# Antibody variants against a Marinagarivorans STAS domain-containing protein

Target sequence: MSQSVELELPENLTVAHVQALHEQLETLVDDKKNDSIIAHAKDVRRVDTAGLQLLLVAKEAAKERQISWVWDEPSDVLVGGARLLGMHTKLDIQ

Starting antibody Fv, with heavy and light chains each numbered sequentially: VH: QVQLQQSGPELVRPGASVKISCKASGYTFTLYIINWVKQRPGQGLEWIGWIGPSRGLTKYNEKFKGKATLTVDKSSSTAFMQLSSLTSEDSAVYFCATNVDQDAEYWGQGTTVTVSS VL: DIVMTQAAFSNPVTLGTSASISCRSSKSLSESDGNARLYWYLQRPGQSPQLLIYRTSNRASGVPDRFSGSGSGTDFALRISRVEAEDVGVYYCGQSTEMLATFGTGTKLELK

Predicted complex (target, then binder):
Amino acid sequence: MSQSVELELPENLTVAHVQALHEQLETLVDDKKNDSIIAHAKDVRRVDTAGLQLLLVAKEAAKERQISWVWDEPSDVLVGGARLLGMHTKLDIQ
Amino acid sequence: QVQLQQSGPELVRPGASVKISCKASGYTFTLYIINWVKQRPGQGLEWIGWIGPSRGLTKYNEKFKGKATLTVDKSSSTAFMQLSSLTSEDSAVYFCATNVDQDAEYWGQGTTVTVSS
Amino acid sequence: DIVMTQAAFSNPVTLGTSASISCRSSKSLSESDGNARLYWYLQRPGQSPQLLIYRTSNRASGVPDRFSGSGSGTDFALRISRVEAEDVGVYYCGQSTEMLATFGTGTKLELK
Repeated sequence: MSQSVELELPENLTVAHVQALHEQLETLVDDKKNDSIIAHAKDVRRVDTAGLQLLLVAKEAAKERQISWVWDEPSDVLVGGARLLGMHTKLDIQ
Repeated sequence: QVQLQQSGPELVRPGASVKISCKASGYTFTLYIINWVKQRPGQGLEWIGWIGPSRGLTKYNEKFKGKATLTVDKSSSTAFMQLSSLTSEDSAVYFCATNVDQDAEYWGQGTTVTVSS
Repeated sequence: DIVMTQAAFSNPVTLGTSASISCRSSKSLSESDGNARLYWYLQRPGQSPQLLIYRTSNRASGVPDRFSGSGSGTDFALRISRVEAEDVGVYYCGQSTEMLATFGTGTKLELK
């Protein structure tokens, strides 16, 4: 059966707060043993362009490595921010 | 050293419920999903579902919705499966499994449930 | 629902010869760039299943190199060169797609 890992997204997906998330995402997508990332996004309360670009880069890096990206309960703020910036289709978030 | 230790055998009556446990050690419990698998005597493997310990997110084989309920206790690193409204068709060995390392998959030893009228 | 189909028995084999076990899926399992999420397991009598092969062709840790996996699309195979007595048991293929899992019906390997 496949390896599925859980990722807890923080409340703040903003330029001031993305460094720790960036390091965590690199670890997950660089681990060739991972088949799926379950992104728990219920707690996301603030986003900016830097936070959304980080998620897009990570999701695209996962796709290149055949790692499935699965959204769990994306918050209205996350979905709304992605739509406002025209990134929702590339993030596959609705 | 990764280990999944399951609870002991259960002898139960039809119509009752049973809750079996799967205690995990040797890895970060909240990072990886746990699968549950059924095997009736002389039959093949049947996937029941998985649970993600971080948020309790579950996914079930449609066949087992209403029959199996998956839960976790993060403080004890233990996964549970409750089987309800037991019938003789629920008599089986039940396994928990996790894939912490893709080139090594870890299975519990199995829990035998016997439903006897 | 993806259905995984296996024959219930392999052709009986002599120790030291090769065996091949087939698995067919009801839908294509191919990823866009290669490695389907298809797994092979051995279950010896009275034991938990043991992972042999992951992602079609990768041997799990500690699995002898006489086990090899191949296939794509809907057709997959496990090959065992130089069968040993400890290889007797039931072999299952399994797949994971969209985090749903399905096992094949199992193929019993028998010795002559």

All structures and binding changes here are computed predictions, not experimental observations.

## Variant 1

Does threonine in place of light Arg37 bind the target more firmly than the starting design?

Prediction: No, less firmly. Arginine hydrogen-bonds to target Asp35, Ser36, Gln66 and Ser68. Threonine only rests against Asp35, probably too short to span this polar patch.

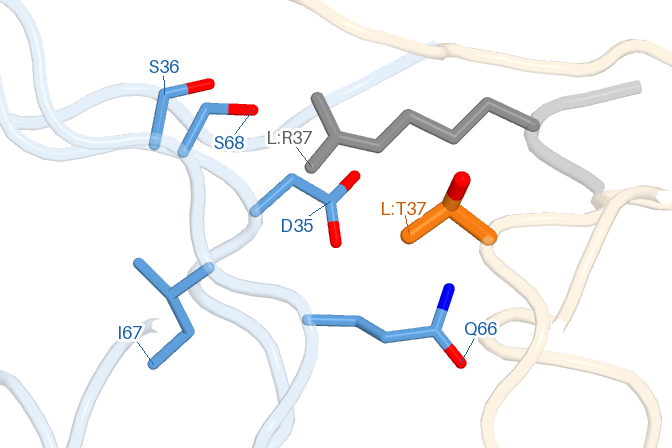
Threonine in place of light Arg37, near target Asp35, Ser36, Gln66 and Ser68, with the old side chain gray, the new orange and target residues blue. Here and below, any dashes link polar atoms that lie close in one sampled model; a bond that most other predictions lack is treated as absent in the text.

## Variant 2

With isoleucine, phenylalanine and tyrosine in place of heavy Leu31, Asn35 and Leu57, respectively, would the antibody hold on more firmly?

Prediction: No, far less firmly. The original residues meet target Glu6, Met1 and Asp72. The variant has no reliable modelled placement, so contacts cannot explain the loss.

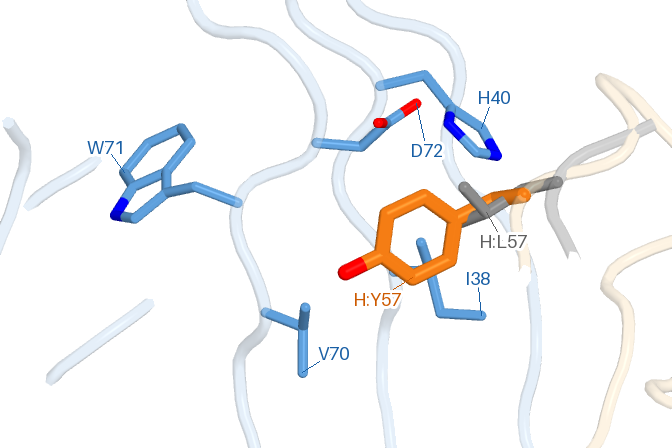
Tyrosine in place of heavy Leu57, with target Ile38, Val70 and Asp72.

## Variant 3

Which way does binding move with glutamine and leucine in place of heavy Leu31 and Ser54, and aspartate in place of light Asn35?

Prediction: It stays about level. Both heavy positions keep their backbone hydrogen bonds to target Glu6. New packing on target Val5 and His40 may offset the lost bond to Glu8. Light position 35 only grazes target Gln66 either way.

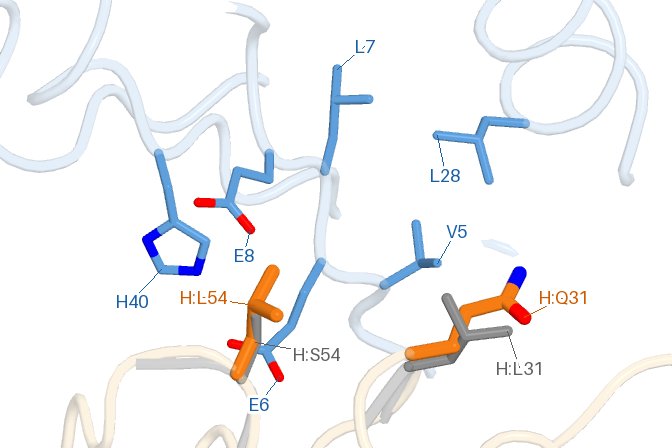
Leucine and glutamine in place of heavy Ser54 and Leu31, with target Val5, Glu6, Glu8 and His40.

## Variant 4

Is binding raised, lowered or preserved by isoleucine and serine in place of heavy Thr30 and Ile33, and serine in place of light Asp33?

Prediction: Lowered sharply. Heavy position 33 loses its packing and backbone pairing with target Ser4, plausibly loosening the hold on that strand. Light position 33 also loses its bond to target Gln66, while heavy position 30 stays peripheral.

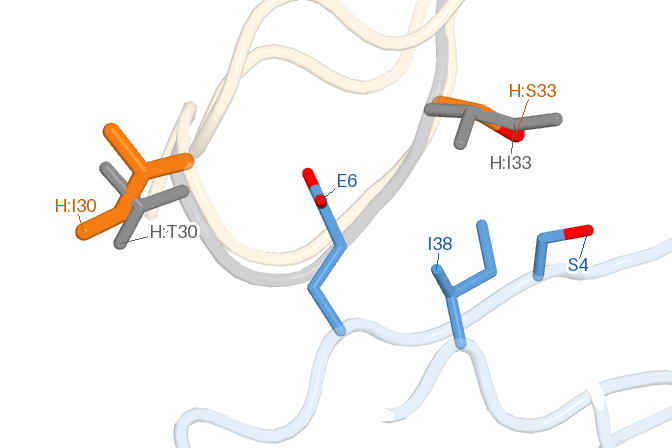
Serine and isoleucine in place of heavy Ile33 and Thr30, with target Ser4, Glu6 and Ile38.

## Variant 5

Does glutamate in place of light Tyr39 leave the target more firmly bound?

Prediction: No, about as firmly. Tyrosine's hydrogen bond to target Asp35 gives way to an unfavorable pairing of negative charges. A new bond to the target's Met1 backbone may compensate.

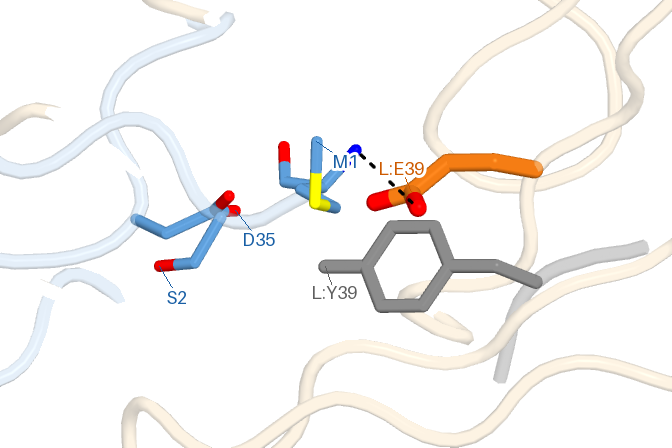
Glutamate in place of light Tyr39, with target Met1, Ser2 and Asp35.

## Variant 6

Would glycine, asparagine and serine in place of heavy Arg55, Leu57 and Val100 tighten the grip?

Prediction: No, they loosen it greatly. Glycine forfeits arginine's salt bridges to target Glu8 and Asp43 and its packing on His40. That likely outweighs the new hydrogen bonds from asparagine to target Asp72 and from serine's backbone to Lys33.

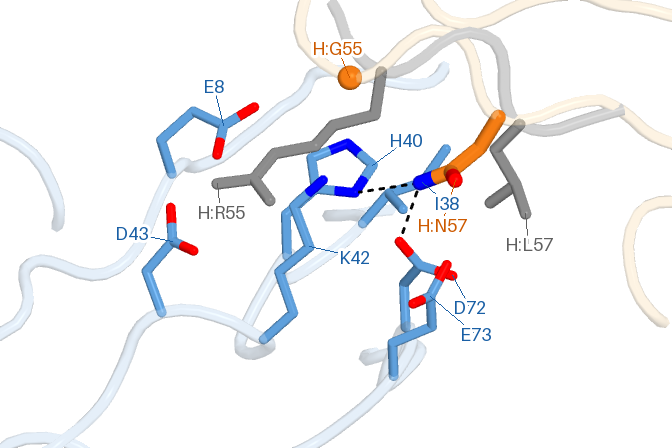
Glycine and asparagine in place of heavy Arg55 and Leu57, with target Glu8, His40, Asp43 and Asp72.

## Variant 7

In which direction does serine in place of light Ala101 shift binding?

Prediction: Upward. Alanine hardly reaches target Met1, whereas serine sits against it and hydrogen-bonds to the Ser2 backbone. The added hydroxyl seems to help secure the target's N-terminus. This becomes the best design so far.

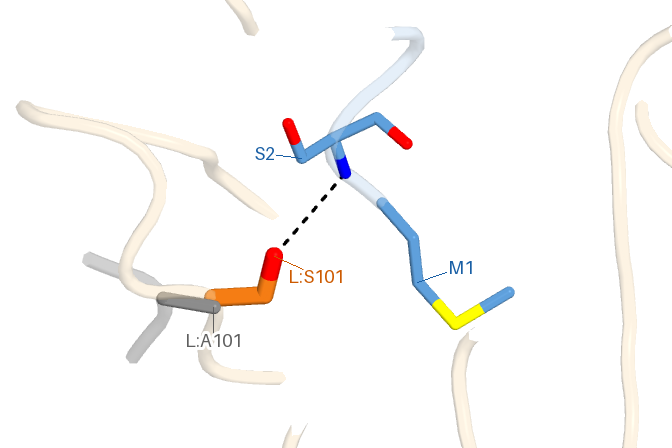
Serine in place of light Ala101, with target Met1 and Ser2.

## Variant 8

Do threonine and serine in place of heavy Leu31 and Gly52, with alanine in place of light Met99, raise, lower or preserve binding?

Prediction: They lower it greatly. Methionine covers target Ser36, Ile38 and Val70, a largely hydrophobic surface that alanine is probably too small to fill. Threonine keeps the backbone pairing with target Glu6, and serine adds a bond there.

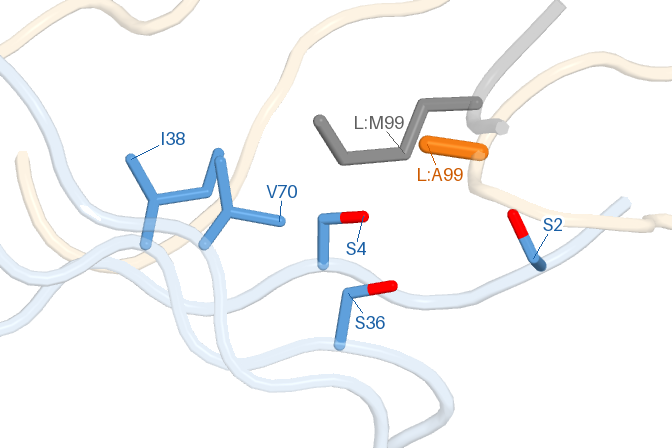
Alanine in place of light Met99, with target Ser36, Ile38 and Val70.

## Variant 9

Do lysine, arginine and serine in place of heavy Leu31, Ser54 and Asp101 bind more firmly than the best design so far?

Prediction: Yes, more firmly. Lysine adds packing on target Val5, while arginine lies against His40 and forms a salt bridge with Glu8. Serine removes a negative charge near target Asp31. All three could contribute, and all are carried forward.

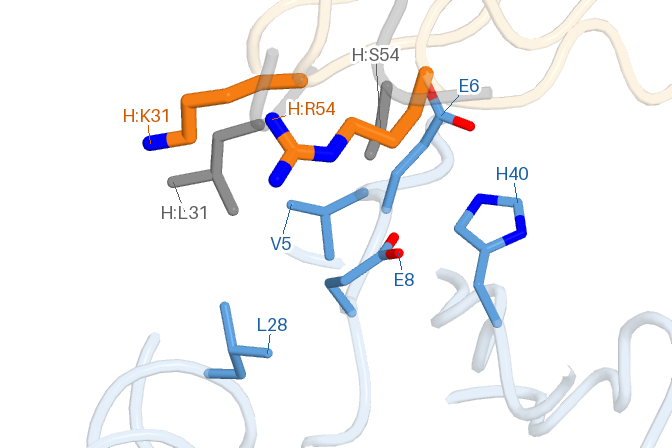
Arginine and lysine in place of heavy Ser54 and Leu31, with target Val5, Glu6, Glu8 and His40.

## Variant 10

Would binding be firmer with aspartate and leucine in place of heavy Ser101 and Gln102, and proline in place of light Asn35?

Prediction: No, weaker. Aspartate gains a salt bridge to target Lys33, and leucine reaches Asn34. However, leucine gives up a hydrogen bond to target Lys32, and proline one to Gln66. The individual effects cannot be separated here.

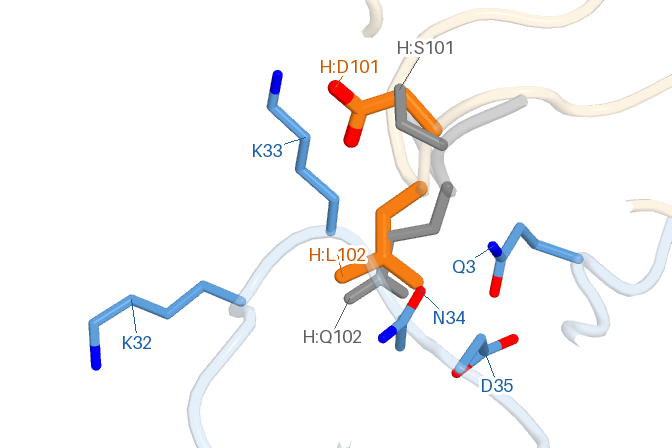
Leucine and aspartate in place of heavy Gln102 and Ser101, with target Lys32, Lys33, Asn34 and Asp35.

## Variant 11

Where does binding go with arginine in place of light Tyr39?

Prediction: It stays roughly flat. Arginine keeps the packing on target Met1, bonds to its backbone and forms a salt bridge with Asp35. Since glutamate also makes little difference, charge here appears less important than the Met1 contact all three residues share.

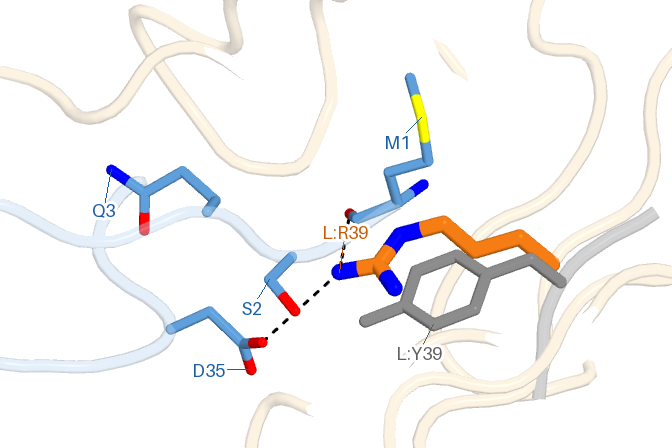
Arginine in place of light Tyr39, with target Met1, Ser2 and Asp35.

## Variant 12

Is binding raised, lowered or preserved by leucine in place of heavy Gln102, and tyrosines in place of light Asp33 and Gly34?

Prediction: Raised. Neither light position previously holds a lasting contact. Now light Tyr33 packs against target Lys63 and bonds to its backbone, while light Tyr34 covers target Gln66, Ile67 and Ser68. Leucine spreads across target Gln3 and the Lys32–Asp35 loop. The broader interface probably explains the gain, and all three are kept.

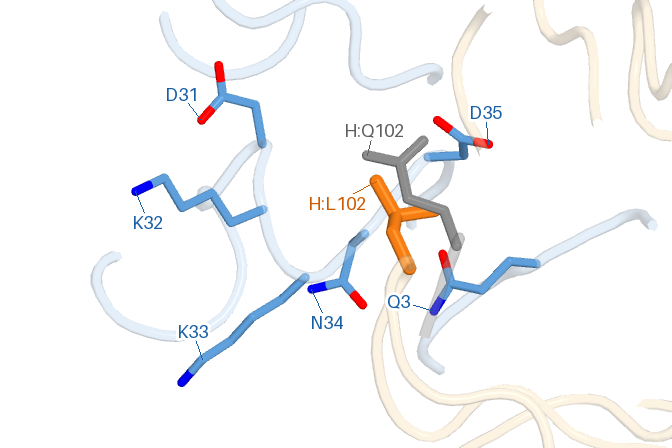
Leucine in place of heavy Gln102, with target Gln3, Lys32, Lys33, Asn34 and Asp35.

## Variant 13

Do histidine in place of heavy Arg55, and glutamate and isoleucine in place of light Tyr33 and Tyr34, improve on the best design so far?

Prediction: No, binding weakens. Histidine, shorter and mostly neutral, hydrogen-bonds to target Glu8 but loses the salt bridges. The light substitutions retreat from target Lys63, Ile67 and Ser68 to Gln66 alone. Either loss could matter.

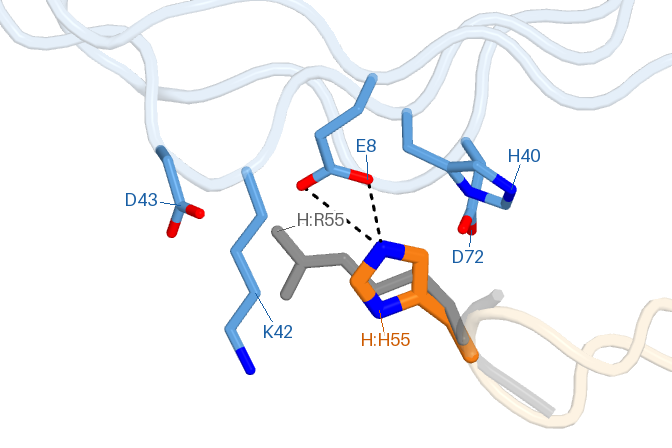
Histidine in place of heavy Arg55, with target Glu8, His40 and Asp43.

## Variant 14

With alanine in place of heavy Leu57, and asparagine and tryptophan in place of light Tyr33 and Asn35, would the hold be firmer?

Prediction: No, much weaker. Alanine loses leucine's packing on target Ile38 and Asp72, and asparagine loses the bond to Lys63. Heavy Ile33 also unpairs from target Ser4. Tryptophan's added bond to target Gln66 apparently cannot compensate.

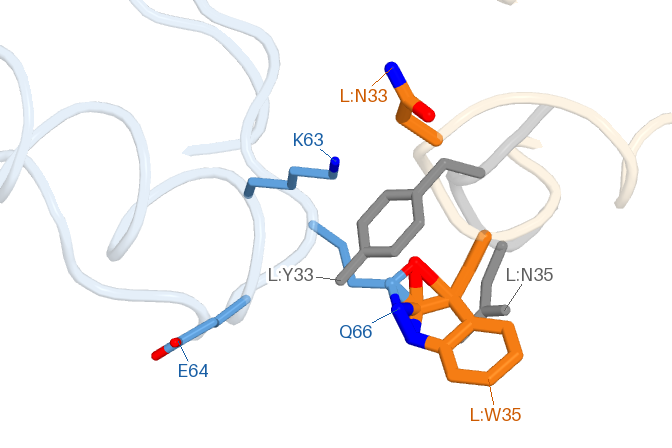
Tryptophan and asparagine in place of light Asn35 and Tyr33, with target Lys63, Glu64 and Gln66.

## Variant 15

Which way does binding move with leucine and aspartate in place of heavy Lys31 and Ser101, and glycine in place of light Tyr34?

Prediction: Downward. Leucine loses the packing on target Val5, and glycine uncovers Gln66, Ile67 and Ser68, which probably costs binding. Aspartate touches target Lys33 as serine does, though it may share the blame.

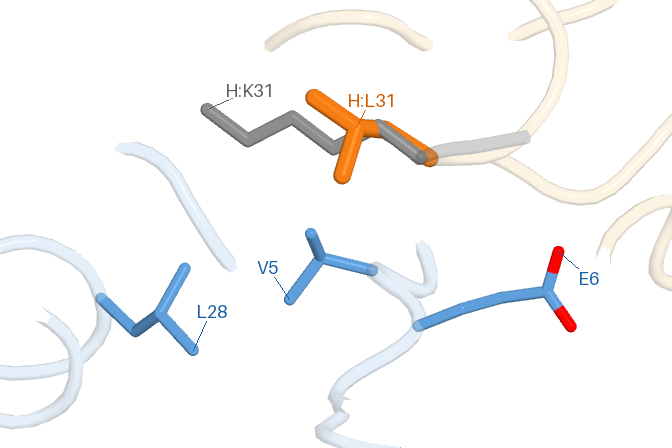
Leucine in place of heavy Lys31, with target Val5, Glu6 and Leu28.

## Variant 16

Do leucine and tyrosine in place of heavy Lys31 and Leu57, with asparagine in place of light Tyr33, raise, lower or preserve binding?

Prediction: They lower it sharply. Tyrosine adds contact with target Val70, but leucine leaves Val5 and asparagine leaves Lys63. Heavy Tyr32 and Ile33 also lose packing on the target's N-terminal segment, suggesting a poorer overall fit.

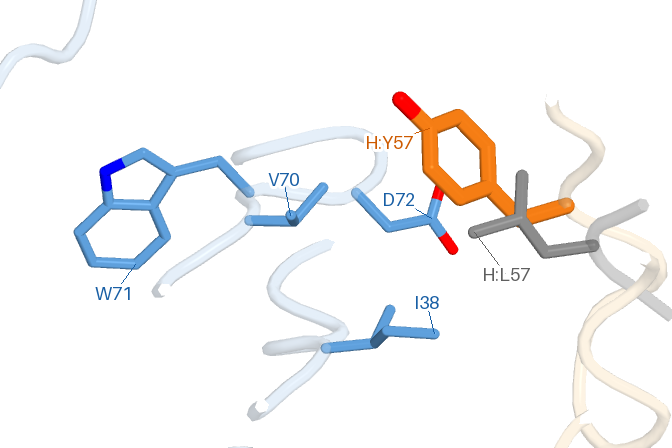
Tyrosine in place of heavy Leu57, with target Ile38, Val70 and Asp72.

## Variant 17

Does aspartate in place of heavy Ser101, on its own, bind the target more firmly?

Prediction: No, far less firmly, despite a new salt bridge to target Lys33. Heavy Leu102 loses target Gln3, light Arg55 loses Asp31, and light Met99 loses Ser4. The charge may unsettle this region, where aspartate earlier lies near target Asp31. Variants 10 and 15 include it with smaller losses, so its cost seems to depend on context.

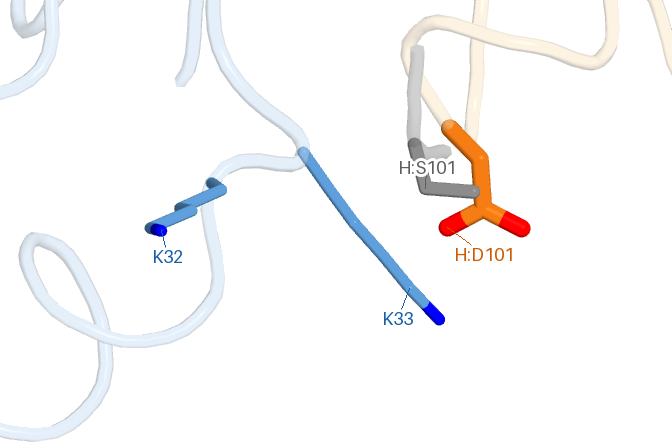
Aspartate in place of heavy Ser101, with target Lys32 and Lys33.

## The final design

Variant 12 is the best overall and is predicted to bind far more strongly than the start. It carries heavy Lys31, Arg54, Ser101 and Leu102, and light Tyr33, Tyr34 and Ser101.

Final sequence: VH: QVQLQQSGPELVRPGASVKISCKASGYTFTKYIINWVKQRPGQGLEWIGWIGPRRGLTKYNEKFKGKATLTVDKSSSTAFMQLSSLTSEDSAVYFCATNVSLDAEYWGQGTTVTVSS VL: DIVMTQAAFSNPVTLGTSASISCRSSKSLSESYYNARLYWYLQRPGQSPQLLIYRTSNRASGVPDRFSGSGSGTDFALRISRVEAEDVGVYYCGQSTEMLSTFGTGTKLELK

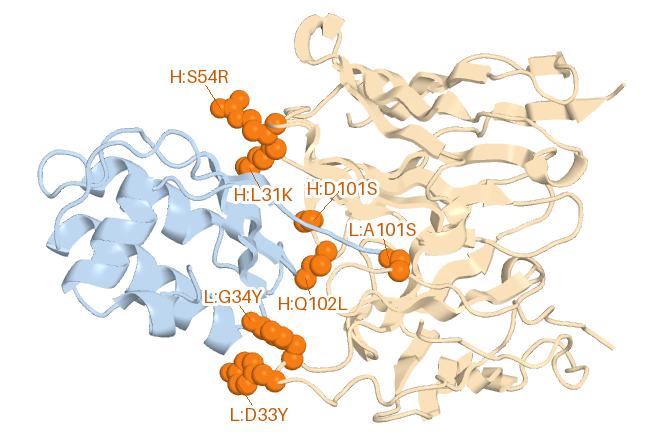
The final complex, with the target pale blue, the antibody pale orange and side chains that differ from the start as orange spheres.

## What this target wants

The predictions favor enclosing the target's N-terminus. Heavy Val37 and Trp107 and light Phe103 surround target Met1, and the small hydroxyl side chain of light Ser101 bonds to target Ser2. Heavy Lys31 and Ile33 pair backbone to backbone with target Glu6 and Ser4. Light position 39 tolerates either charge.

They favor arginine at heavy 55 for target Glu8 and Asp43, and at light 37 for the patch around target Asp35. Hydrophobic side chains suit heavy 57, light 99 and heavy 102, while tyrosines at light 33 and 34 extend the interface to target Lys63 and Gln66–Ser68. Apart from light Arg37, these preferences rest on combined substitutions.

The predictions disfavor aspartate at heavy 101, where neutral serine does better, and shortening light Arg37. More tentatively, they disfavor shrinking heavy Ile33, heavy Arg55 or light Met99, or replacing heavy Leu57. An added salt bridge alone does not ensure stronger predicted binding.